Shaping a nanobody against a Vibrio antitoxin domain

The only isoleucine in this site sits on a helix near the start of the target chain, a greasy side chain among mostly polar neighbors. The target is the antitoxin Xre/MbcA/ParS-like toxin-binding domain-containing protein of Vibrio ishigakensis, and the binder is a 126-residue nanobody.

Target sequence: MQSQLDKSIQILSTWGANASQVEAILTSEFIQSELETRTKHIIAIQECLELLFSEQKRRVEFMAKKNKSALFPTKKPLEIISSGSLHDLEEVHAKVRSMVCI

Starting nanobody: QVQLVESGGGLVQPGGSLRLSCAASGSIFSEYYMGWYRQAPGKQRELVAHILPNGVPLYADSVKGRFTISRDNAKNTVYLQMNSLKPEDTAVYYCNEQKPYGGIRGFLSGNAGGSWGQGTQVTVSS

Folding the sequences together gives this model.
């Protein structure tokens, strides 16, 4: 759990998350099973991005910058998951994963 | 008992720079989350930056891009490089250390289980 949590925080920071955004997504107020679920989604999103983009710069741009893909037409993916909603995190994960598979 | 000693505060003009240092006693520094907090008169203490044991930094939105936190585990020291200083950065800056509980416990609250330094005054004024 601790190493997965640290890895997830590292991933979020790499995408450009600030401390408030990290707290919203991975608050210490969540019980351990909730944190495990959230860290698995964050790690899996990064794994999908690694399959989609060879350069980290492009993965960061996808997550943190405006993009006009049909899957994320108005909000940056990082902005969506920063709501702190598990549903929003799951939705971003599902959308990114759909881009990997044809 | 862990002791934290801050240094590097002072008076600086807007647009100037300061580098804060926090030396921690003890051989377990590499396991600790280290952070800088600040408190202006009449305001609540707020997070400025945290740095994870592995060197990953996190910043408050108000300082992102201007401040850089770093750590030297060999010297048990954490640093805060503050650039492009503004009058609103005026505050007492406190060093904090805490062991991870859940990895993020106390990031924003300055959690009750952590250790605090005595603080160093930073004043940004023309």
């Amino acid at each position: 759990m601790q190493s997965q949590l640290d890895k997830s925080i590292q991933i979020l920071s790499t995408w450009g998350a600030n401390a408030s955004q990290v707290e919203a997504i991975l608050t210490s107020e969540f019980i351990q099973s909730e944190l495990e679920t959230r860290t698995k989604h964050i790690i899996a999103i990064q794994e999908c991005l690694e399959l989609l983009f060879s350069e980290q710069k492009r993965r960061v741009e996808f997550m943190a910058k405006k993009n006009k893909s049909a899957l994320f037409p108005t909000k940056k993916p990082l902005e969506i998951i920063s709501s702190g909603s598990l549903h929003d995190l799951e939705e971003v994960h599902a959308k990114v994963r759909s881009m990997v598979c044809i | 008992q862990v002791q934290l000693v801050e240094s590097g505060g002072g008076l600086v003009q807007p647009g100037g720079s300061l580098r804060l240092s926090c030396a921690a006693s003890g051989s377990i520094f590499s396991e600790y989350y280290m952070g800088w907090y600040r408190q202006a008169p009449g305001k609540q203490r707020e997070l400025v930056a945290h740095i994870l044991p592995n060197g990953v930094p996190l910043y408050a939105d108000s300082v992102k891009g201007r401040f850089t936190i770093s750590r030297d585990n060999a010297k048990n020291t954490v640093y805060l490089q503050m650039n492009s200083l503004k009058p609103e950065d005026t505050a007492v800056y406190y060093c904090n250390e805490q062991k991870p509980y859940g990895g993020i416990r106390g990031f924003l609250s300055g959690n009750a289980g952590g250790s605090w330094g005595q603080g160093t005054q930073v004043t940004v004024s023309s």

Numbering runs sequentially along each chain, not by an antibody scheme. Every structure and outcome here is computed from a model's view of the interface, and none is measured. Each round alters the baseline, the best design so far, beginning with a nanobody that the model cannot place with confidence.

What happens with L52F in CDR2 and L108M in CDR3? The design ranks better and becomes the baseline. A defined complex appears, with the binder's F52 against target I9 and Q10, and its M108 against target A19, V22 and E23. A broad ring and a flexible nonpolar chain plausibly cover these patches better than leucines, though the credit cannot be divided.

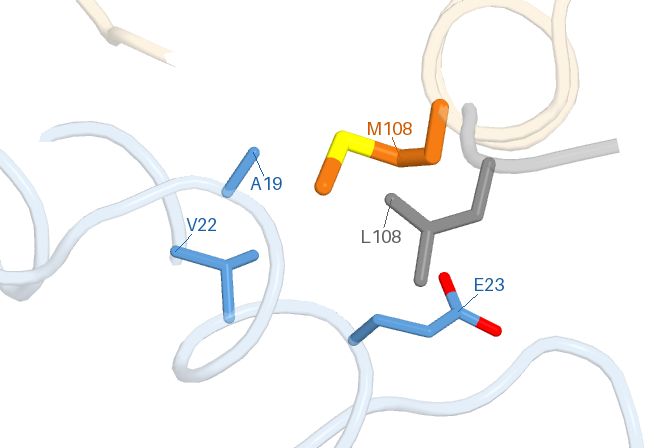
L108M beside target A19, V22 and E23, with the old side chain gray, the new one orange and the target's residues blue. Throughout, dashed lines are the polar contacts of just the one model drawn; the discussion ignores those that don't recur across predictions.

How does the baseline respond to I104H and R105Y, both in CDR3? It ranks about the same, so neither change is kept. I104 lies on target L5 and I9, whereas histidine finds no lasting contact. R105 rests on target S28 and hydrogen bonds to its backbone; tyrosine gives up the bond but spreads over L5, L26 and S28. New packing may offset the losses.

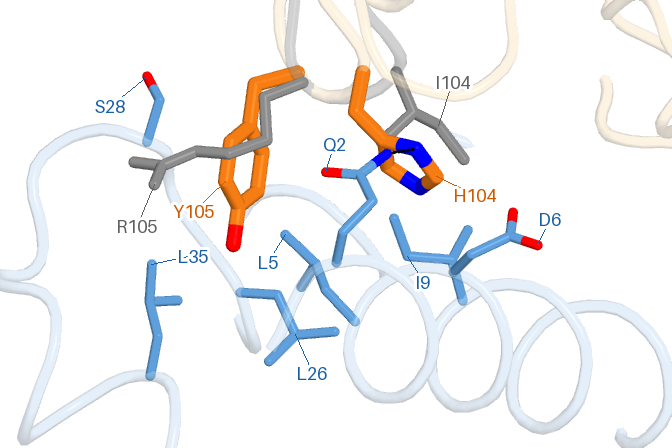
R105Y and I104H near target L5, I9, L26 and S28.

What about F52P in CDR2 with Y101W in CDR3? Predicted affinity decreases sharply, and the baseline stands. The model can no longer place the binder reliably. Proline removes the ring covering target I9 and Q10 and constrains the backbone, while tryptophan enlarges a residue that only grazes target Q2. The lost ring is the more obvious suspect, but either could matter.

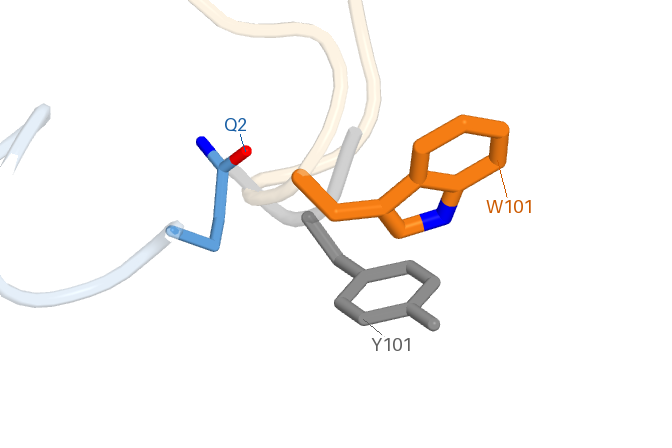
Y101W near target Q2.

Where do P100Y and M108F, both in CDR3, leave the design? It is level by the score, and the changes are dropped. P100 just brushes target D6, and tyrosine makes no steady contact. F108 covers target A19, V22 and E23 as methionine does, suggesting that this patch accepts either nonpolar shape. Contacts added elsewhere, from binder V56, D61 and K64 to target S13, S20 and N18 respectively, bring no net gain.

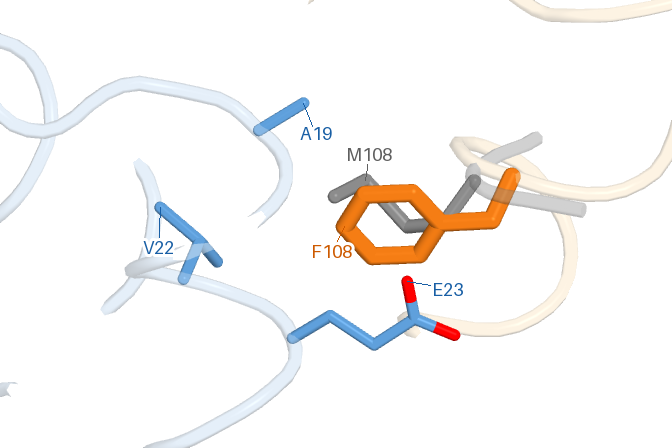
M108F against target A19, V22 and E23.

What follows from pairing P57I in CDR2 with R105Y in CDR3? By the model, the variant is far less likely to bind, and it is discarded. No dependable pose remains. In the baseline, the backbone of P57 hydrogen bonds to target S13, and R105 bonds to target S28. Since R105Y was tolerated alongside I104H, suspicion falls on losing the proline, whose ring may hold CDR2 in shape.

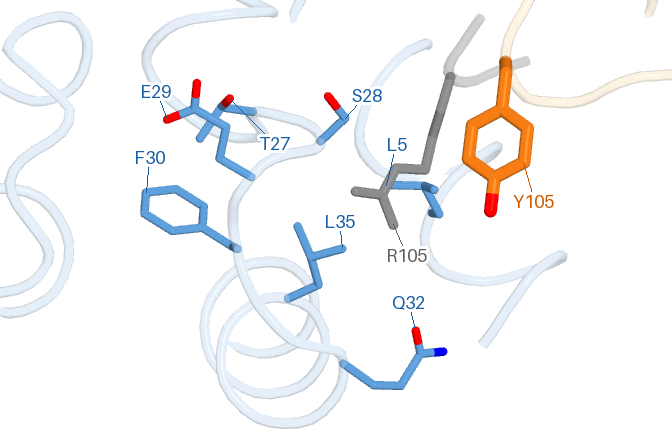
R105Y laid onto the earlier design's pose, near target L5, T27 and S28.

How do F52H in CDR2 and M108Y in CDR3 fare? They rank far worse, leaving the baseline in place. The binder's position becomes uncertain. Histidine offers a smaller, polar ring where F52 meets target I9 and Q10, and tyrosine brings a hydroxyl to where M108 meets A19, V22 and E23. Phenylalanine was tolerated at 108, so added polarity at either position is a likelier problem than ring bulk.

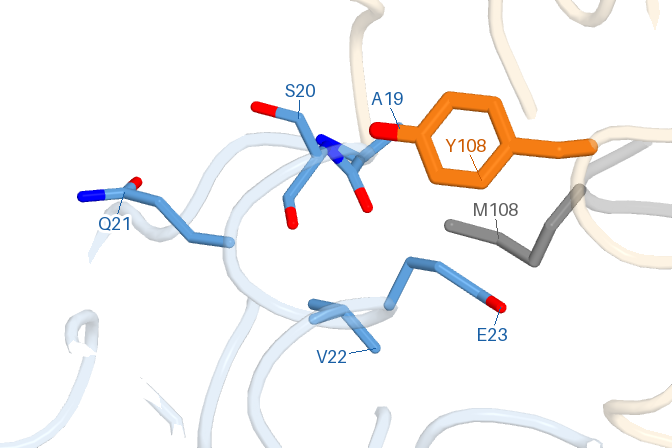
M108Y near target A19, V22 and E23.

What if CDR2 takes two valines, N54V and L58V? The result is far inferior by the score and is set aside. The model loses confidence in the pose. Valine cannot make the side-chain hydrogen bond from N54 to target Q10, and it has less reach than L58, which rests on target N18 and A19. Either loss could be responsible.

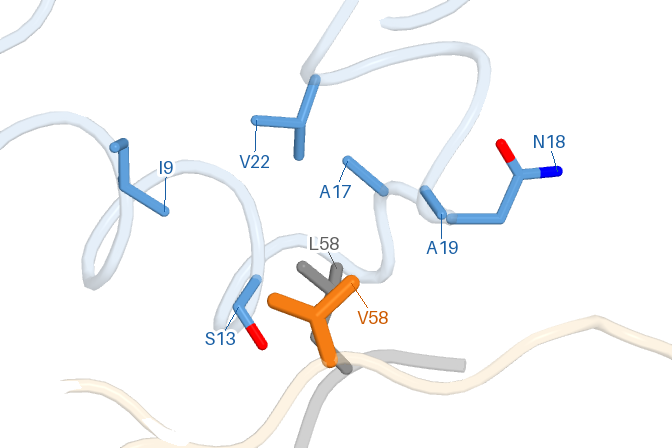
L58V near target S13, N18, A19 and V22.

Which way do F52N in CDR2 and I104L in CDR3 move the design? Predicted affinity falls steeply, so the baseline holds. Again there is no trustworthy placement. Asparagine replaces the ring on target I9 and Q10 with a short polar amide, while leucine merely rearranges the carbons of I104, which touches target L5 and I9. Chemistry points to F52N as the harsher change.

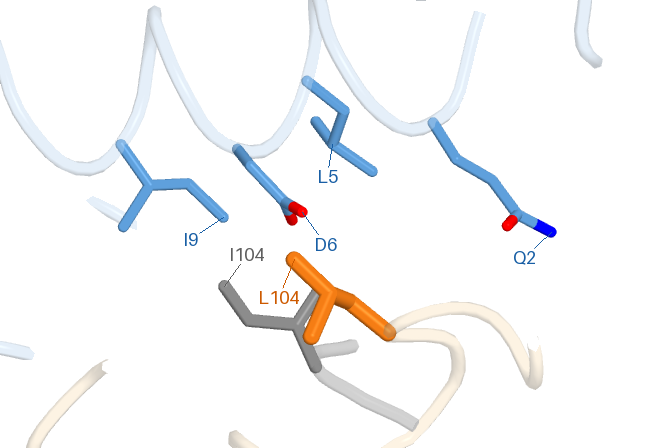
I104L near target L5, D6 and I9.

What comes of Y33F in CDR1 with I104Y in CDR3? The pair ranks worse and is not kept. The complex becomes ill defined. Y33 lies against target D6 and hydrogen bonds to it, and phenylalanine lacks the hydroxyl for that bond. Tyrosine at 104 may be too bulky for the place isoleucine holds beside target L5 and I9. The two effects cannot be separated.

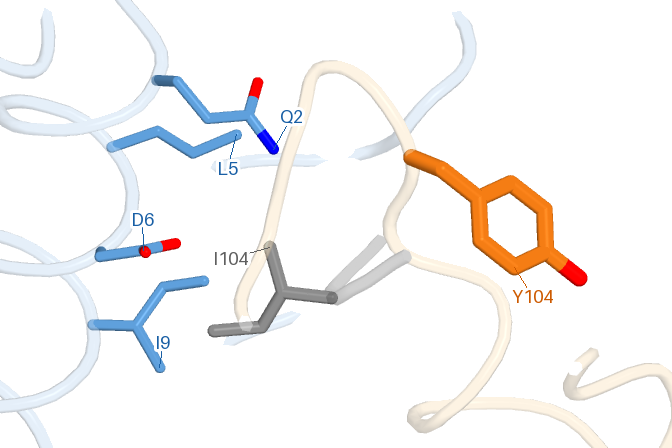
I104Y laid onto the earlier design's pose, near target L5, D6 and I9.

What does the model make of F52L in CDR2 with Y101K in CDR3? It finds the variant less likely to bind, and the baseline stays. With the starting leucine back in place of the ring on target I9 and Q10, the pose is unsettled even though M108 remains. That hints that methionine alone is insufficient, although lysine also adds a charge where Y101 skims target Q2.

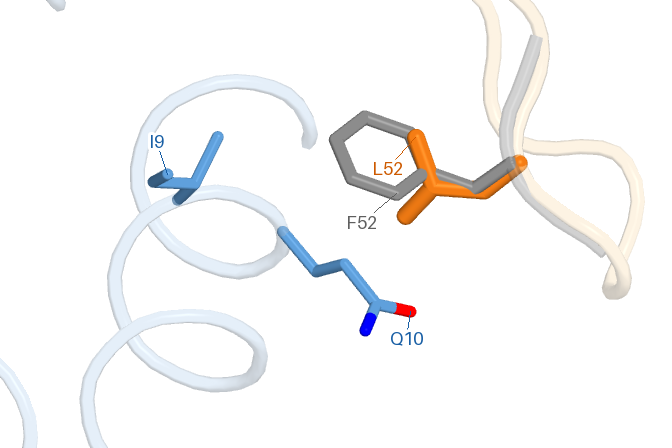
F52L laid onto the earlier design's pose, beside target I9 and Q10.

What is the effect of I104L and S109T, both in CDR3? Predicted affinity is essentially unchanged, and neither is carried forward. Leucine keeps isoleucine's contact with target I9 while trading L5 for D6. Neither serine nor threonine at 109 engages the target steadily. This tolerance of I104L strengthens the case that F52N caused the earlier drop.

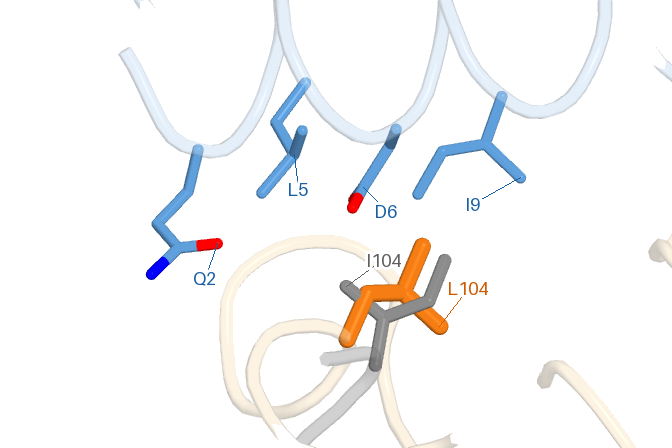
I104L beside target L5, D6 and I9.

How about P57S in CDR2 with Y101F in CDR3? The design ranks far worse and is dropped. The model finds no convincing arrangement. Y101 hardly meets target Q2, so losing its hydroxyl looks minor. Serine can still make a backbone hydrogen bond like that from P57 to target S13, but it lacks proline's rigidity, again suggesting that loop shape matters.

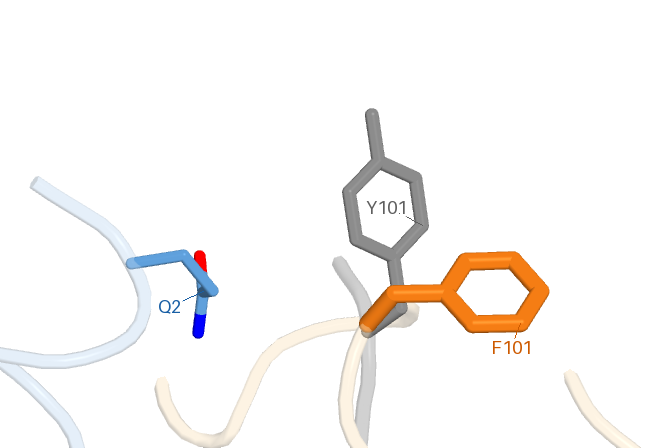
Y101F near target Q2.

What do P100G and G103S do within CDR3? Predicted affinity increases greatly, making this the new baseline. G100 only brushes target D6, as proline did, and S103 just reaches target L5 where glycine had no steady contact. Elsewhere, binder Y33 gains a hydrogen bond to target Q2, and V56 settles on S13 and T14. The binder loses the bonds from N54 to Q10 and P57 to S13, along with L58's contact with A19. These contacts hardly explain the gain; altered backbone freedom may let CDR3 sit better.

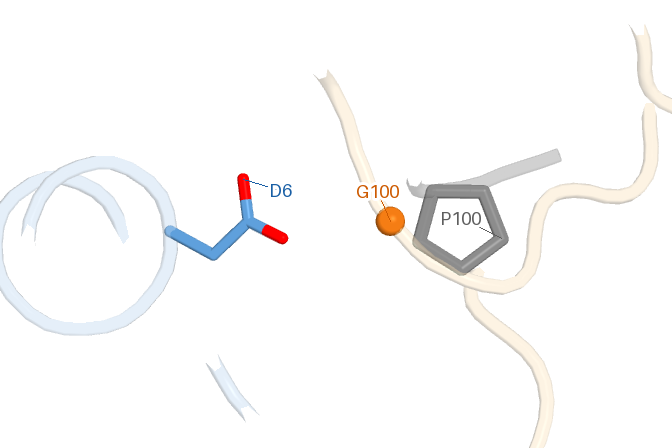
P100G near target D6.

What happens when CDR2 receives V56H and P57S? The variant is far inferior by the score, so the baseline is retained. V56 covers target S13 and T14, but histidine reaches only T14. S57 makes a backbone hydrogen bond to target S13, which proline now scarcely touches, so that bond is evidently not enough. The binder's framework residue D61 lets go of target S20 and bonds to N18. Despite added packing by binder F52 and L58, the shifted fit seems poorer.

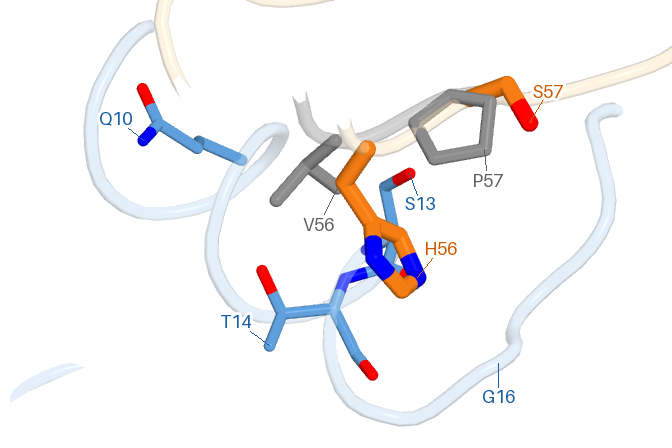
V56H and P57S near target Q10, S13, T14 and G16.

How does this baseline take F52L in CDR2 with I104F in CDR3? It becomes far less likely to bind, by the model, and both changes are rejected. Leucine loses the ring's contact with target I9 and barely reaches Q10. F104 adds target L5 and T27 to isoleucine's I9 and L26, but broader contact does not rescue the design. Binder V56 also leaves target T14, and D61 trades its bond to the S20 backbone for one to N18.

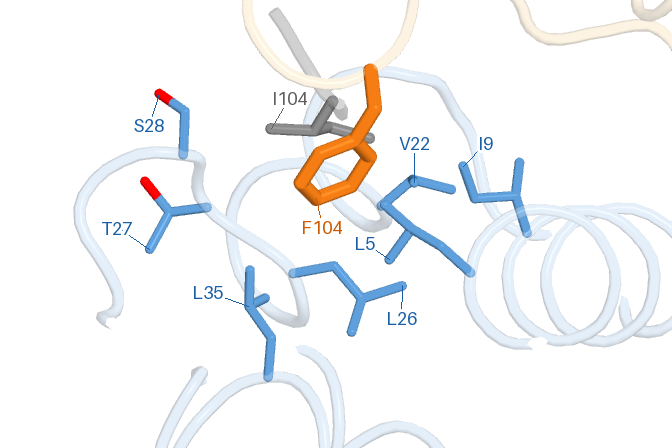
I104F among target L5, I9, L26 and T27.

What results from Y33S in CDR1 and Y101I in CDR3? The design ranks better and takes over as the baseline. Serine gives up Y33's hydrogen bonds to target Q2 and D6 and its packing on D6, so these are dispensable here. I101 keeps tyrosine's backbone bond to target D6 and adds packing on D6 and I9, while binder F107 leaves I9. A compact nonpolar side chain plausibly suits this helix face, perhaps helped by the room that serine frees.

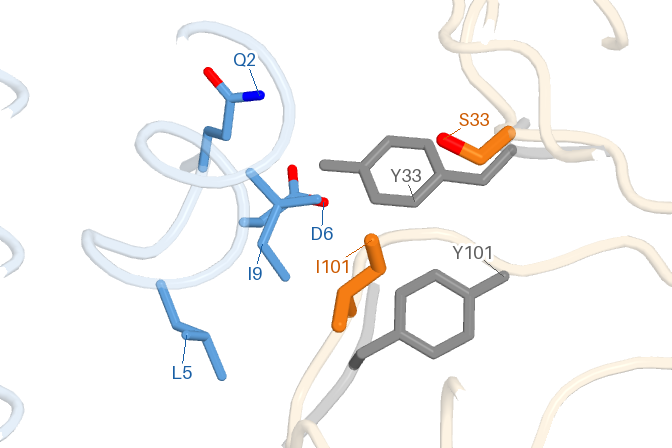
Y101I and Y33S near target Q2, L5, D6 and I9.

What about L58Q in CDR2 with G100S in CDR3? Predicted affinity decreases markedly, and the baseline is unchanged. L58 lies on target S13, N18 and V22. Glutamine hydrogen bonds to S13 and the backbones of A17 and A19, and rests on N18 and A19, but loses V22. S100 presses on target D6, which glycine only skims, while binder I101 gains a backbone bond to target S3 and F107 returns to I9. The new bonds may not repay the cost of burying an amide, or serine may restrict the loop.

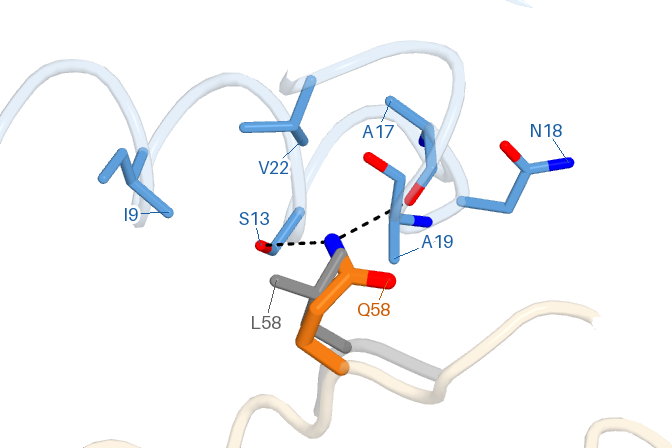
L58Q among target S13, A17, N18, A19 and V22.

The best design overall carries Y33S, L52F, P100G, Y101I, G103S and L108M. It ranks far better than the start, and its predicted interface is confident.

Final nanobody: QVQLVESGGGLVQPGGSLRLSCAASGSIFSEYSMGWYRQAPGKQRELVAHIFPNGVPLYADSVKGRFTISRDNAKNTVYLQMNSLKPEDTAVYYCNEQKGIGSIRGFMSGNAGGSWGQGTQVTVSS

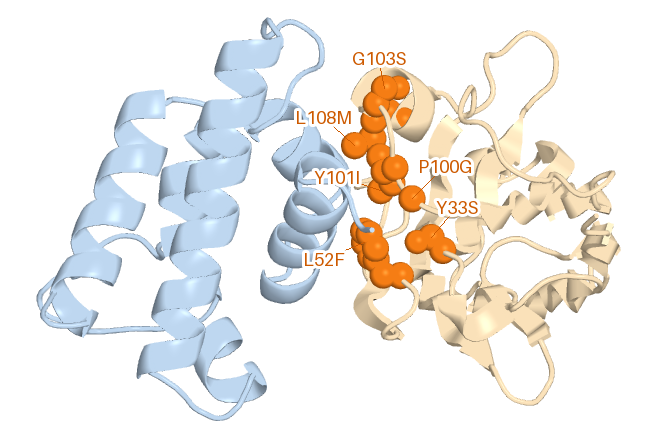
The final complex, with the target pale blue, the binder pale orange and the side chains that differ from the start as orange spheres.

The predictions favor nonpolar cover around target I9. Binder F52 lies across I9 and Q10, I101 meets D6 and I9, and I104 spans L5, I9, L26 and S28; leucine also passed at 104 in an earlier baseline. The neighboring surface favors V56 on target S13 and T14, L58 on S13, N18 and V22, and methionine, or possibly phenylalanine, at 108 on A19, V22 and E23.

Hydrogen bonds complete the modelled interface: the backbones of binder Y59 and I101 bond to target A19 and D6, framework D61 and K64 to target S20 and G16, and R105 to target S28. The predictions also favor keeping P57, and pairing G100 with S103, probably for loop shape.

Because changes came in pairs, the cautions are inferences. The predictions disfavor smaller or polar residues at binder position 52, replacing proline at 57, shorter or polar residues at 58, and tyrosine or phenylalanine at 104. They also discourage trading well-fitted nonpolar packing for extra hydrogen bonds.